Designing a nanobody against a SpoIIAA-like protein

The target is a SpoIIAA-like protein from Methylomagnum ishizawai, and the sequence used here may be just one domain of it.

Target sequence: MWRVTYHSDNGVVEAVFGGELTPDELRTAVEATLEAARRHANFLVLADCLELRGGHSLFDLYALVDFLEASGIPPNFKEALLMPGAGREWFEGVEFWETACLNRGLAVRIFSDRAAALAWLLE

The binder is a nanobody (VHH) of 117 residues, numbered sequentially along its chain rather than by an antibody scheme.

Starting sequence: QVQLQESGGGLVQAGGSLRLSCAASGSILSNTVFGWYRQAPGKQRELVAVILNGEAGYADSVKGRFTISRDNAKNTVYLQMDSLRPEDTAVYYCNADPLYKGDGLYWGQGTQVTVSS

This is the structural model for those sequences.
Amino acid sequence: MWRVTYHSDNGVVEAVFGGELTPDELRTAVEATLEAARRHANFLVLADCLELRGGHSLFDLYALVDFLEASGIPPNFKEALLMPGAGREWFEGVEFWETACLNRGLAVRIFSDRAAALAWLLE
Amino acid sequence: QVQLQESGGGLVQAGGSLRLSCAASGSILSNTVFGWYRQAPGKQRELVAVILNGEAGYADSVKGRFTISRDNAKNTVYLQMDSLRPEDTAVYYCNADPLYKGDGLYWGQGTQVTVSS
Repeated sequence: MWRVTYHSDNGVVEAVFGGELTPDELRTAVEATLEAARRHANFLVLADCLELRGGHSLFDLYALVDFLEASGIPPNFKEALLMPGAGREWFEGVEFWETACLNRGLAVRIFSDRAAALAWLLE
Repeated sequence: QVQLQESGGGLVQAGGSLRLSCAASGSILSNTVFGWYRQAPGKQRELVAVILNGEAGYADSVKGRFTISRDNAKNTVYLQMDSLRPEDTAVYYCNADPLYKGDGLYWGQGTQVTVSS
């Protein structure tokens, strides 16, 4: 499951991911997040991945990074990825996503603490 | 800095095979993603295959026909292309993503693959 919420008090678009997401579901969630960011003219994203379990491959994630880069992301885009603090599984997907985005000039950073993530987004 | 050079392209009949090579020079981190992309005339470049730490992934259009592999001793990534079809005709590009923050992406110059009917 996934859900997108805009928080008007701080201007953050929150995307919550839980369970297993197919490549199509993950792309749809990313599209919904970008639509919310465009609709509210605010590209500060909190991606809550605490309950994300998988359902997609390395290829699916890499293709999705290409899609994101091609979507016309503005230079002030920031994405904080909220993940569990101690999981080897997050290295295989989350560090991959973070690094692939950074190498394309997208400001993406991993956090294990929600308050730290919000502080970085709102700097 | 990493430099990538593709080779192994050419003209082949439908149903035939080719093996593309991507020779990497310079410092290569062990945790580097290598990918093969292709671009046909008038189309957008599309991701074909990726490999990281022995794990490979493929576009649906090539699954079962193409195999990506890496030889760390030779710093070379391969794309074995079997059962080739005319729609596989494209310029094929190798890329490397070293999974090191801020290092950027590296691309080869491309190699032409032409599959005739």

The site on the target is helical. It offers a hydrophobic surface that includes L58, F59, Y62 and F96, the acidic residues D66 and E69, and a polar pair, N103 and R104. All structures here are computed, as is every verdict on whether a mutation helps, hurts or preserves binding; nothing is measured. Each variant is compared with the baseline, the best design up to that point, and every mutation is in the binder.

1. G104E puts an acidic side chain in CDR3, where the glycine backbone hydrogen-bonds to target N103. The modelled interaction gets weaker. The glutamate finds no lasting partner and the backbone bond disappears, perhaps because the loop needs a shape that glycine adopts more easily.

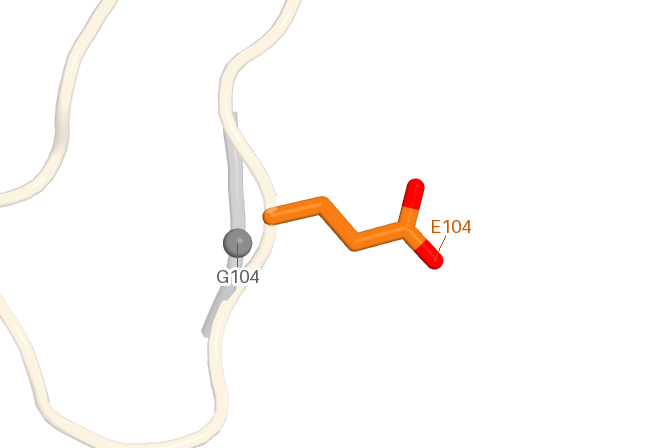
G104E, with the old binder laid onto the new pose and no target residue near enough to draw; close-ups show the old side chain in gray, the new one in orange and target residues in blue. These views use one predicted model apiece and draw its polar contacts as dashes; a bond that most other predictions lack is treated as absent in the text.

2. K101H replaces a CDR3 lysine that only grazes target T99, L102 and N103. This is predicted to boost binding, and H101 joins the baseline. The histidine itself just brushes T99 and N103, but binder N95 gains a hydrogen bond to target Y62. Any benefit is probably indirect, through the way the loop sits.

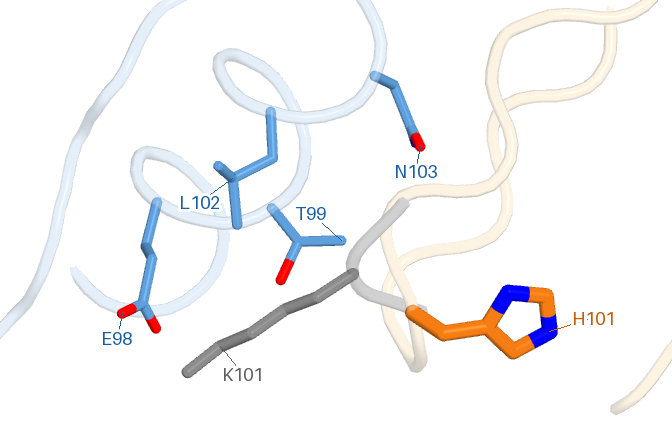
K101H beside target E98, T99, L102 and N103.

3. D97E lengthens a CDR3 aspartate that hydrogen-bonds to target Y62 and N103, packs against Y62 and forms a salt bridge with R104. The mutation is predicted to be harmful. Glutamate keeps the polar contacts but rests against target A100 instead of Y62. Binder P98 loses its backbone bond to N103, while binder E55 and L105 come away from target L58 and R104, respectively. The extra methylene seems to preserve the charge pairing at the expense of the surrounding fit.

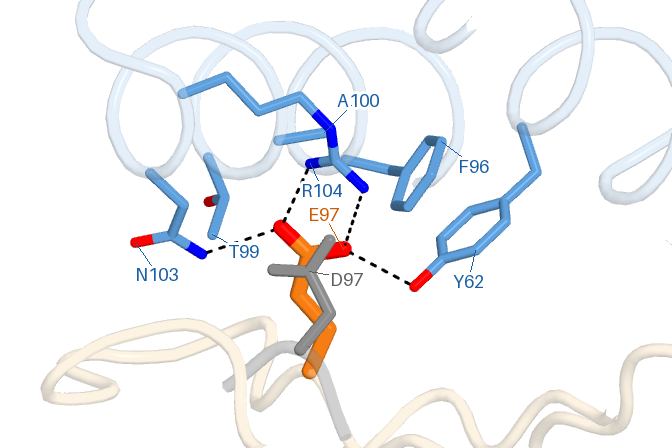
D97E among target Y62, F96, T99, A100, N103 and R104.

4. G104L places a hydrophobic side chain on the glycine whose backbone bonds to target N103. Predicted binding diminishes. Leucine hardly reaches N103, and the hydrogen bond is gone. Since an acidic and a greasy replacement both break this bond, the likely problem is having a bulky side chain here at all.

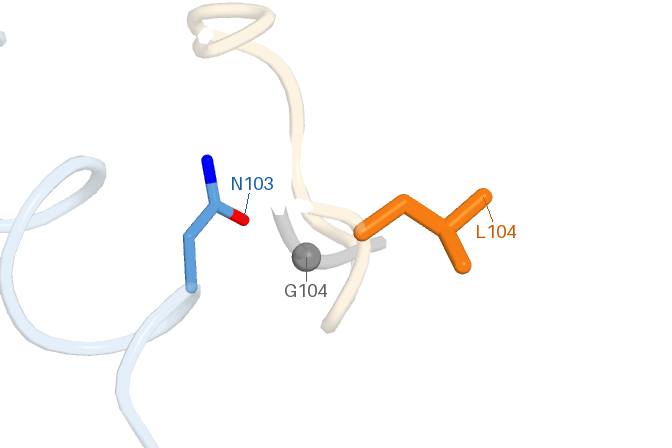
G104L next to target N103.

5. L105R exchanges a CDR3 leucine that lies against target R104 for arginine. The modelled interaction gets stronger, and R105 is carried forward. Arginine still leans on R104 and adds salt bridges to target D66 and E69, which apparently outweigh the like charge of R104 nearby. Elsewhere, binder D97 now packs against target N103, and binder N95 loses its bond to target Y62.

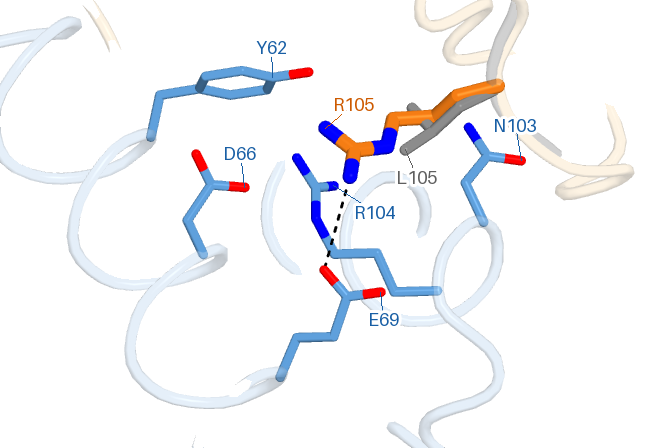
L105R with target Y62, D66, E69, N103 and R104.

6. N31D adds a negative charge at a CDR1 position that has no persistent contact with the target. It is predicted to diminish binding. The aspartate makes no lasting contact either, and binder D97 loses its packing against target N103. The contacts offer no clear explanation.

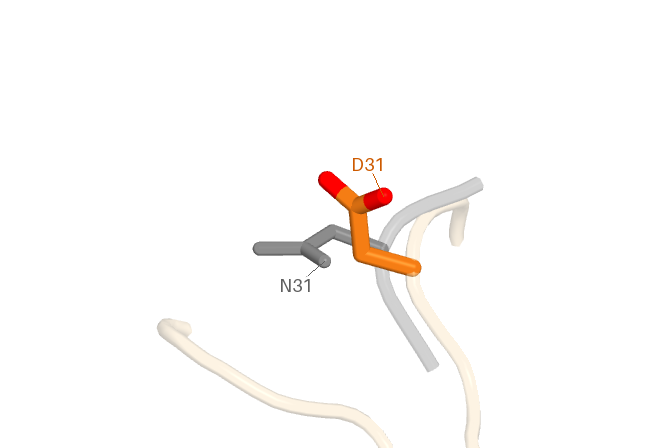
N31D, with no target residue close enough to be drawn.

7. E55F puts an aromatic ring in place of a CDR2 glutamate that rests on target L58. The modelled interaction gets much weaker. Phenylalanine might seem a natural partner for leucine, yet it never settles on the target. Binder V50 also loses L58, and binder D97 stops packing against target N103. The rigid ring may not fit where the flexible glutamate lies.

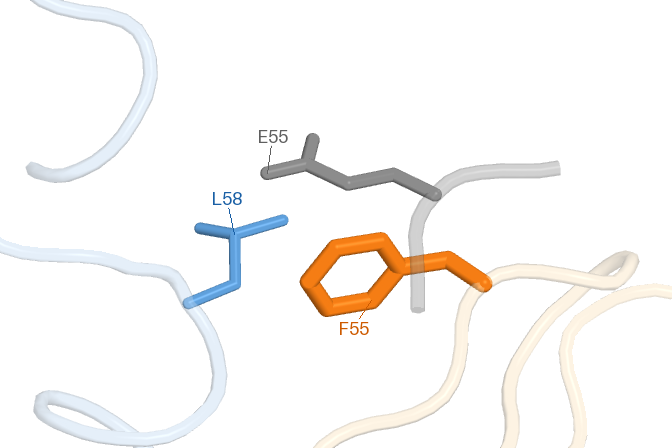
E55F near target L58.

8. R105Y substitutes tyrosine for the arginine that pairs with target D66 and E69 and leans on R104. The prediction is that this is harmful. Tyrosine keeps the R104 packing and hydrogen-bonds to E69, but a neutral side chain cannot form salt bridges, which is the likely cost. Binder N95 regains its bond to target Y62, evidently without making up the difference.

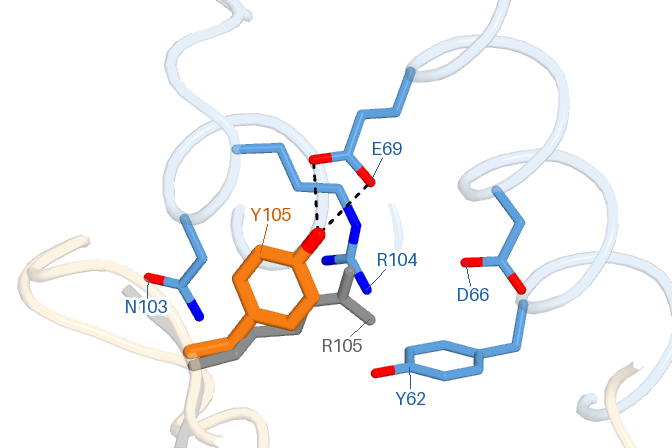
R105Y with target Y62, D66, E69, N103 and R104.

9. V33I adds a methylene to a CDR1 valine that, in the current baseline, packs against target Y62. This is predicted to be helpful, so I33 enters the baseline. Isoleucine reaches both Y62 and target F96, restoring a contact the valine had in the starting design. Binder N95 bonds to Y62 again, though binder D97 gives up its packing on target N103. The slightly larger side chain probably fills the space beside the aromatic rings better.

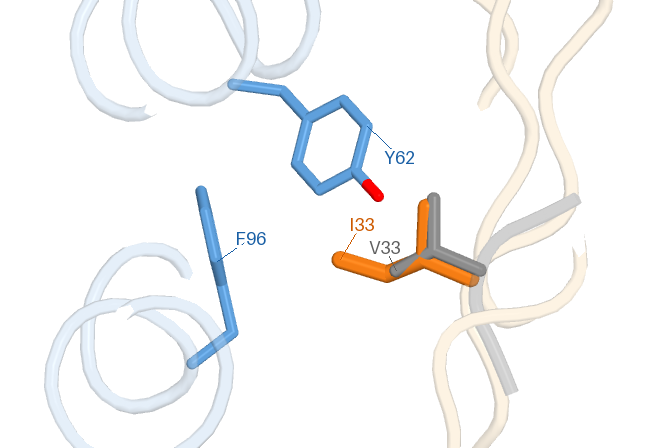
V33I against target Y62 and F96.

10. D97G removes the side chain that engages target Y62, N103 and R104. Predicted binding diminishes sharply. Glycine makes only glancing contact with N103, and the interface rearranges: binder I33 picks up target T99 and A100, binder L52 moves from target L58 to F96, and binder L99 loses its hold on F96 and its backbone bond to T99. Together with D97E, this suggests that the position needs a carboxylate at just the reach of aspartate.

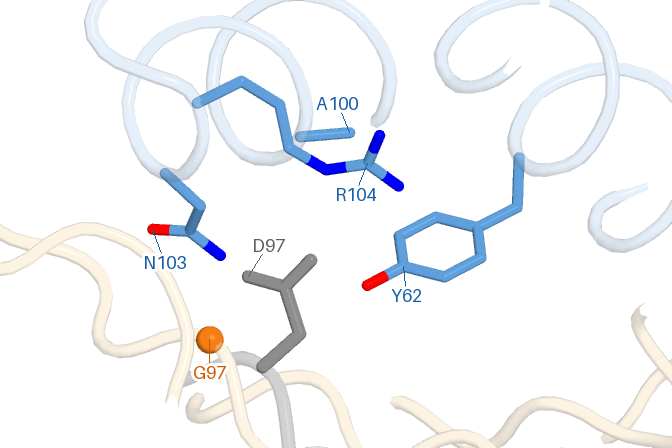
D97G among target Y62, A100, N103 and R104.

11. G57Q gives a polar side chain to a CDR2 glycine that lightly touches target F59. The mutation is predicted to be very harmful. Glutamine hydrogen-bonds to target S57 and the backbone of F59, and packs against F59. However, binder V50 and E55 lose target L58, and binder L47 loses target A63. The new contacts seem to come at the price of pushing established ones apart.

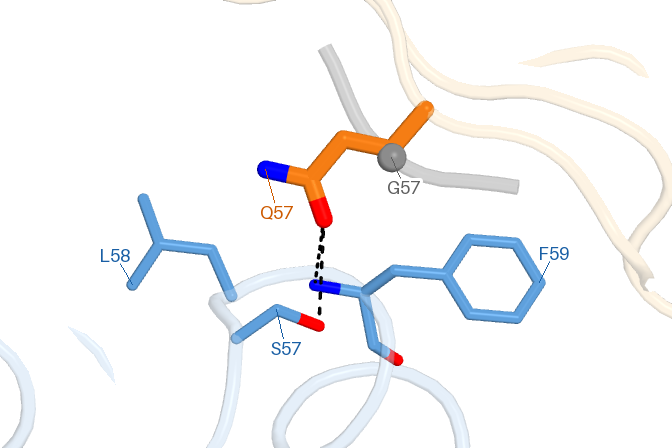
G57Q beside target S57, L58 and F59.

12. I51T makes a CDR2 isoleucine, in marginal contact with target L58, smaller and more polar. It is predicted to be harmless but no real gain, so the baseline keeps I51. Threonine is just as peripheral, which suggests that this side chain contributes little to the interface.

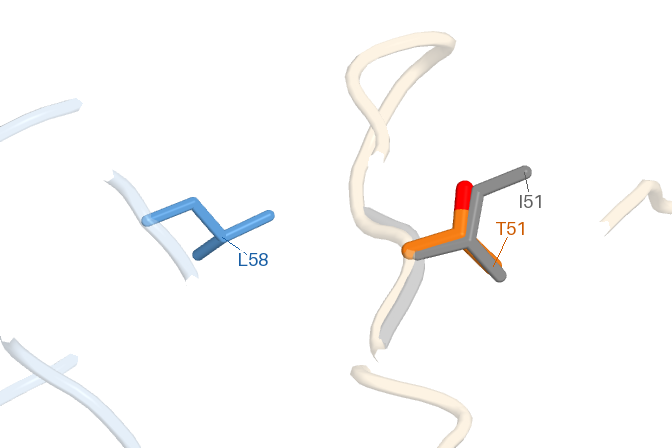
I51T near target L58.

13. G57R puts a long, basic side chain on the glycine that skims target F59. The modelled interaction becomes far weaker. Arginine packs against F59, but binder L52 and E55 lose target L58, and binder N95 loses its bond to target Y62. Glutamine and arginine differ in charge yet both disturb the packing around L58, so bulk is the probable cause.

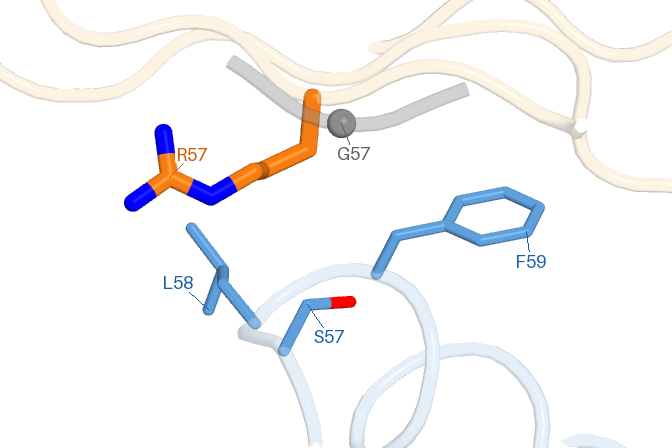
G57R beside target S57, L58 and F59.

14. L52V shortens a CDR2 leucine that sits against target L58. This is predicted to diminish binding. Valine still meets L58, and binder Y37 gains packing on target Y62, but CDR3 loosens: binder L99 loses target F96 and its backbone bond to T99, and binder D103 loses its backbone bond to target N103. The shorter side chain may let the whole nanobody shift.

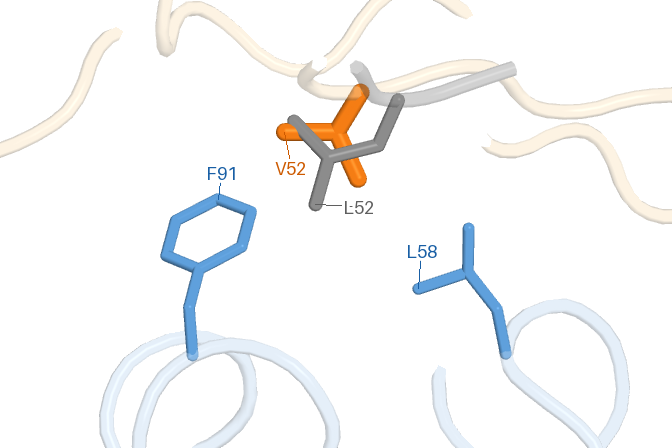
L52V with target L58 and F91.

15. R105K keeps the positive charge of the arginine that bridges target D66 and E69 and rests on R104. The modelled interaction gets much weaker. Lysine retains D66 and R104 but misses E69. The pose changes too, with binder V50 moving from target L58 and F59 to F96, and binder L52 losing L58. Charge alone appears insufficient; arginine's broad guanidinium group is probably what lets it span the acidic pair.

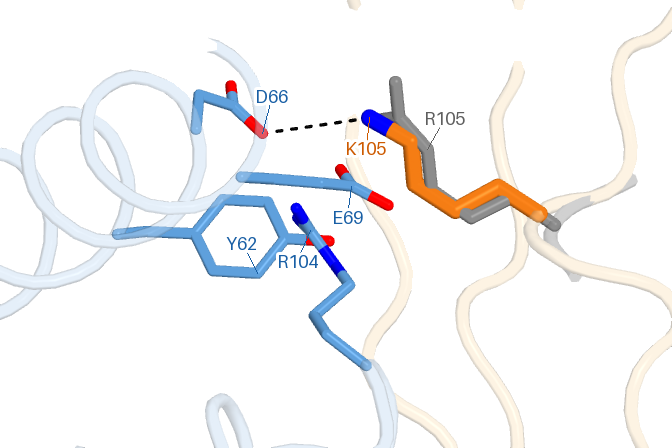
R105K, with the old binder laid onto the new pose, beside target Y62, D66, E69 and R104.

16. G102T adds a small branched side chain to a CDR3 glycine that only brushes target T99, L102 and N103. Predicted binding is essentially unchanged, and the baseline keeps G102. Threonine packs against L102 while binder L99 loses its backbone bond to T99, so gain and loss may cancel.

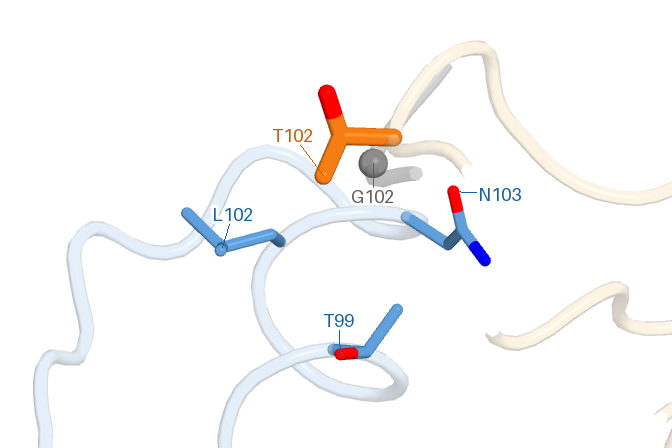
G102T beside target T99, L102 and N103.

The best design carries V33I, K101H and L105R. Its modelled interaction is far stronger than that of the starting nanobody, and its interface is predicted with confidence.

Final sequence: QVQLQESGGGLVQAGGSLRLSCAASGSILSNTIFGWYRQAPGKQRELVAVILNGEAGYADSVKGRFTISRDNAKNTVYLQMDSLRPEDTAVYYCNADPLYHGDGRYWGQGTQVTVSS

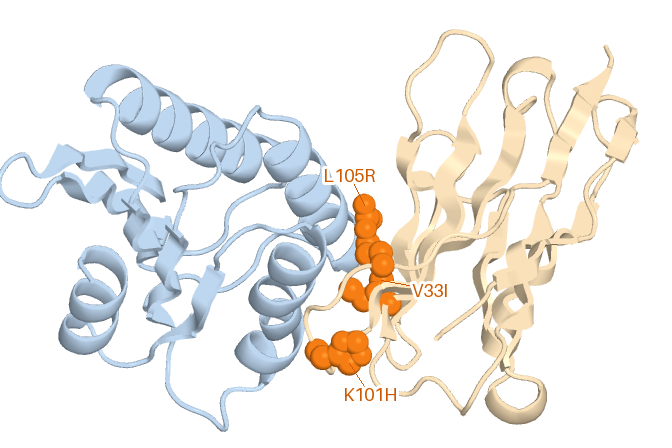
The final complex, with the target in pale blue, the binder in pale orange and the side chains that differ from the start as orange spheres.

On the polar side of this site, the predictions favor precisely sized charged groups in CDR3. Aspartate at binder position 97 ties together target Y62, N103 and R104, and arginine at 105 spans target D66 and E69. Glycine at 104 suits the stretch of backbone that hydrogen-bonds to target N103, and histidine is preferred to lysine at 101, for less clear reasons.

On the hydrophobic side, they favor isoleucine at binder position 33, against target Y62 and F96, and leucine at 52 and glutamate at 55, against target L58. Binder L47, V50, A59 and L99 complete this packing, and Y37 hydrogen-bonds to target D66, although none of these is varied here. Positions 51 and 102 tolerate threonine.

The predictions argue against bulky side chains at binder positions 57 and 104, phenylalanine at 55 and aspartate at 31. They also caution against trusting a conservative swap at a well-fitted position, since D97E, L52V and R105K all weaken the modelled interaction.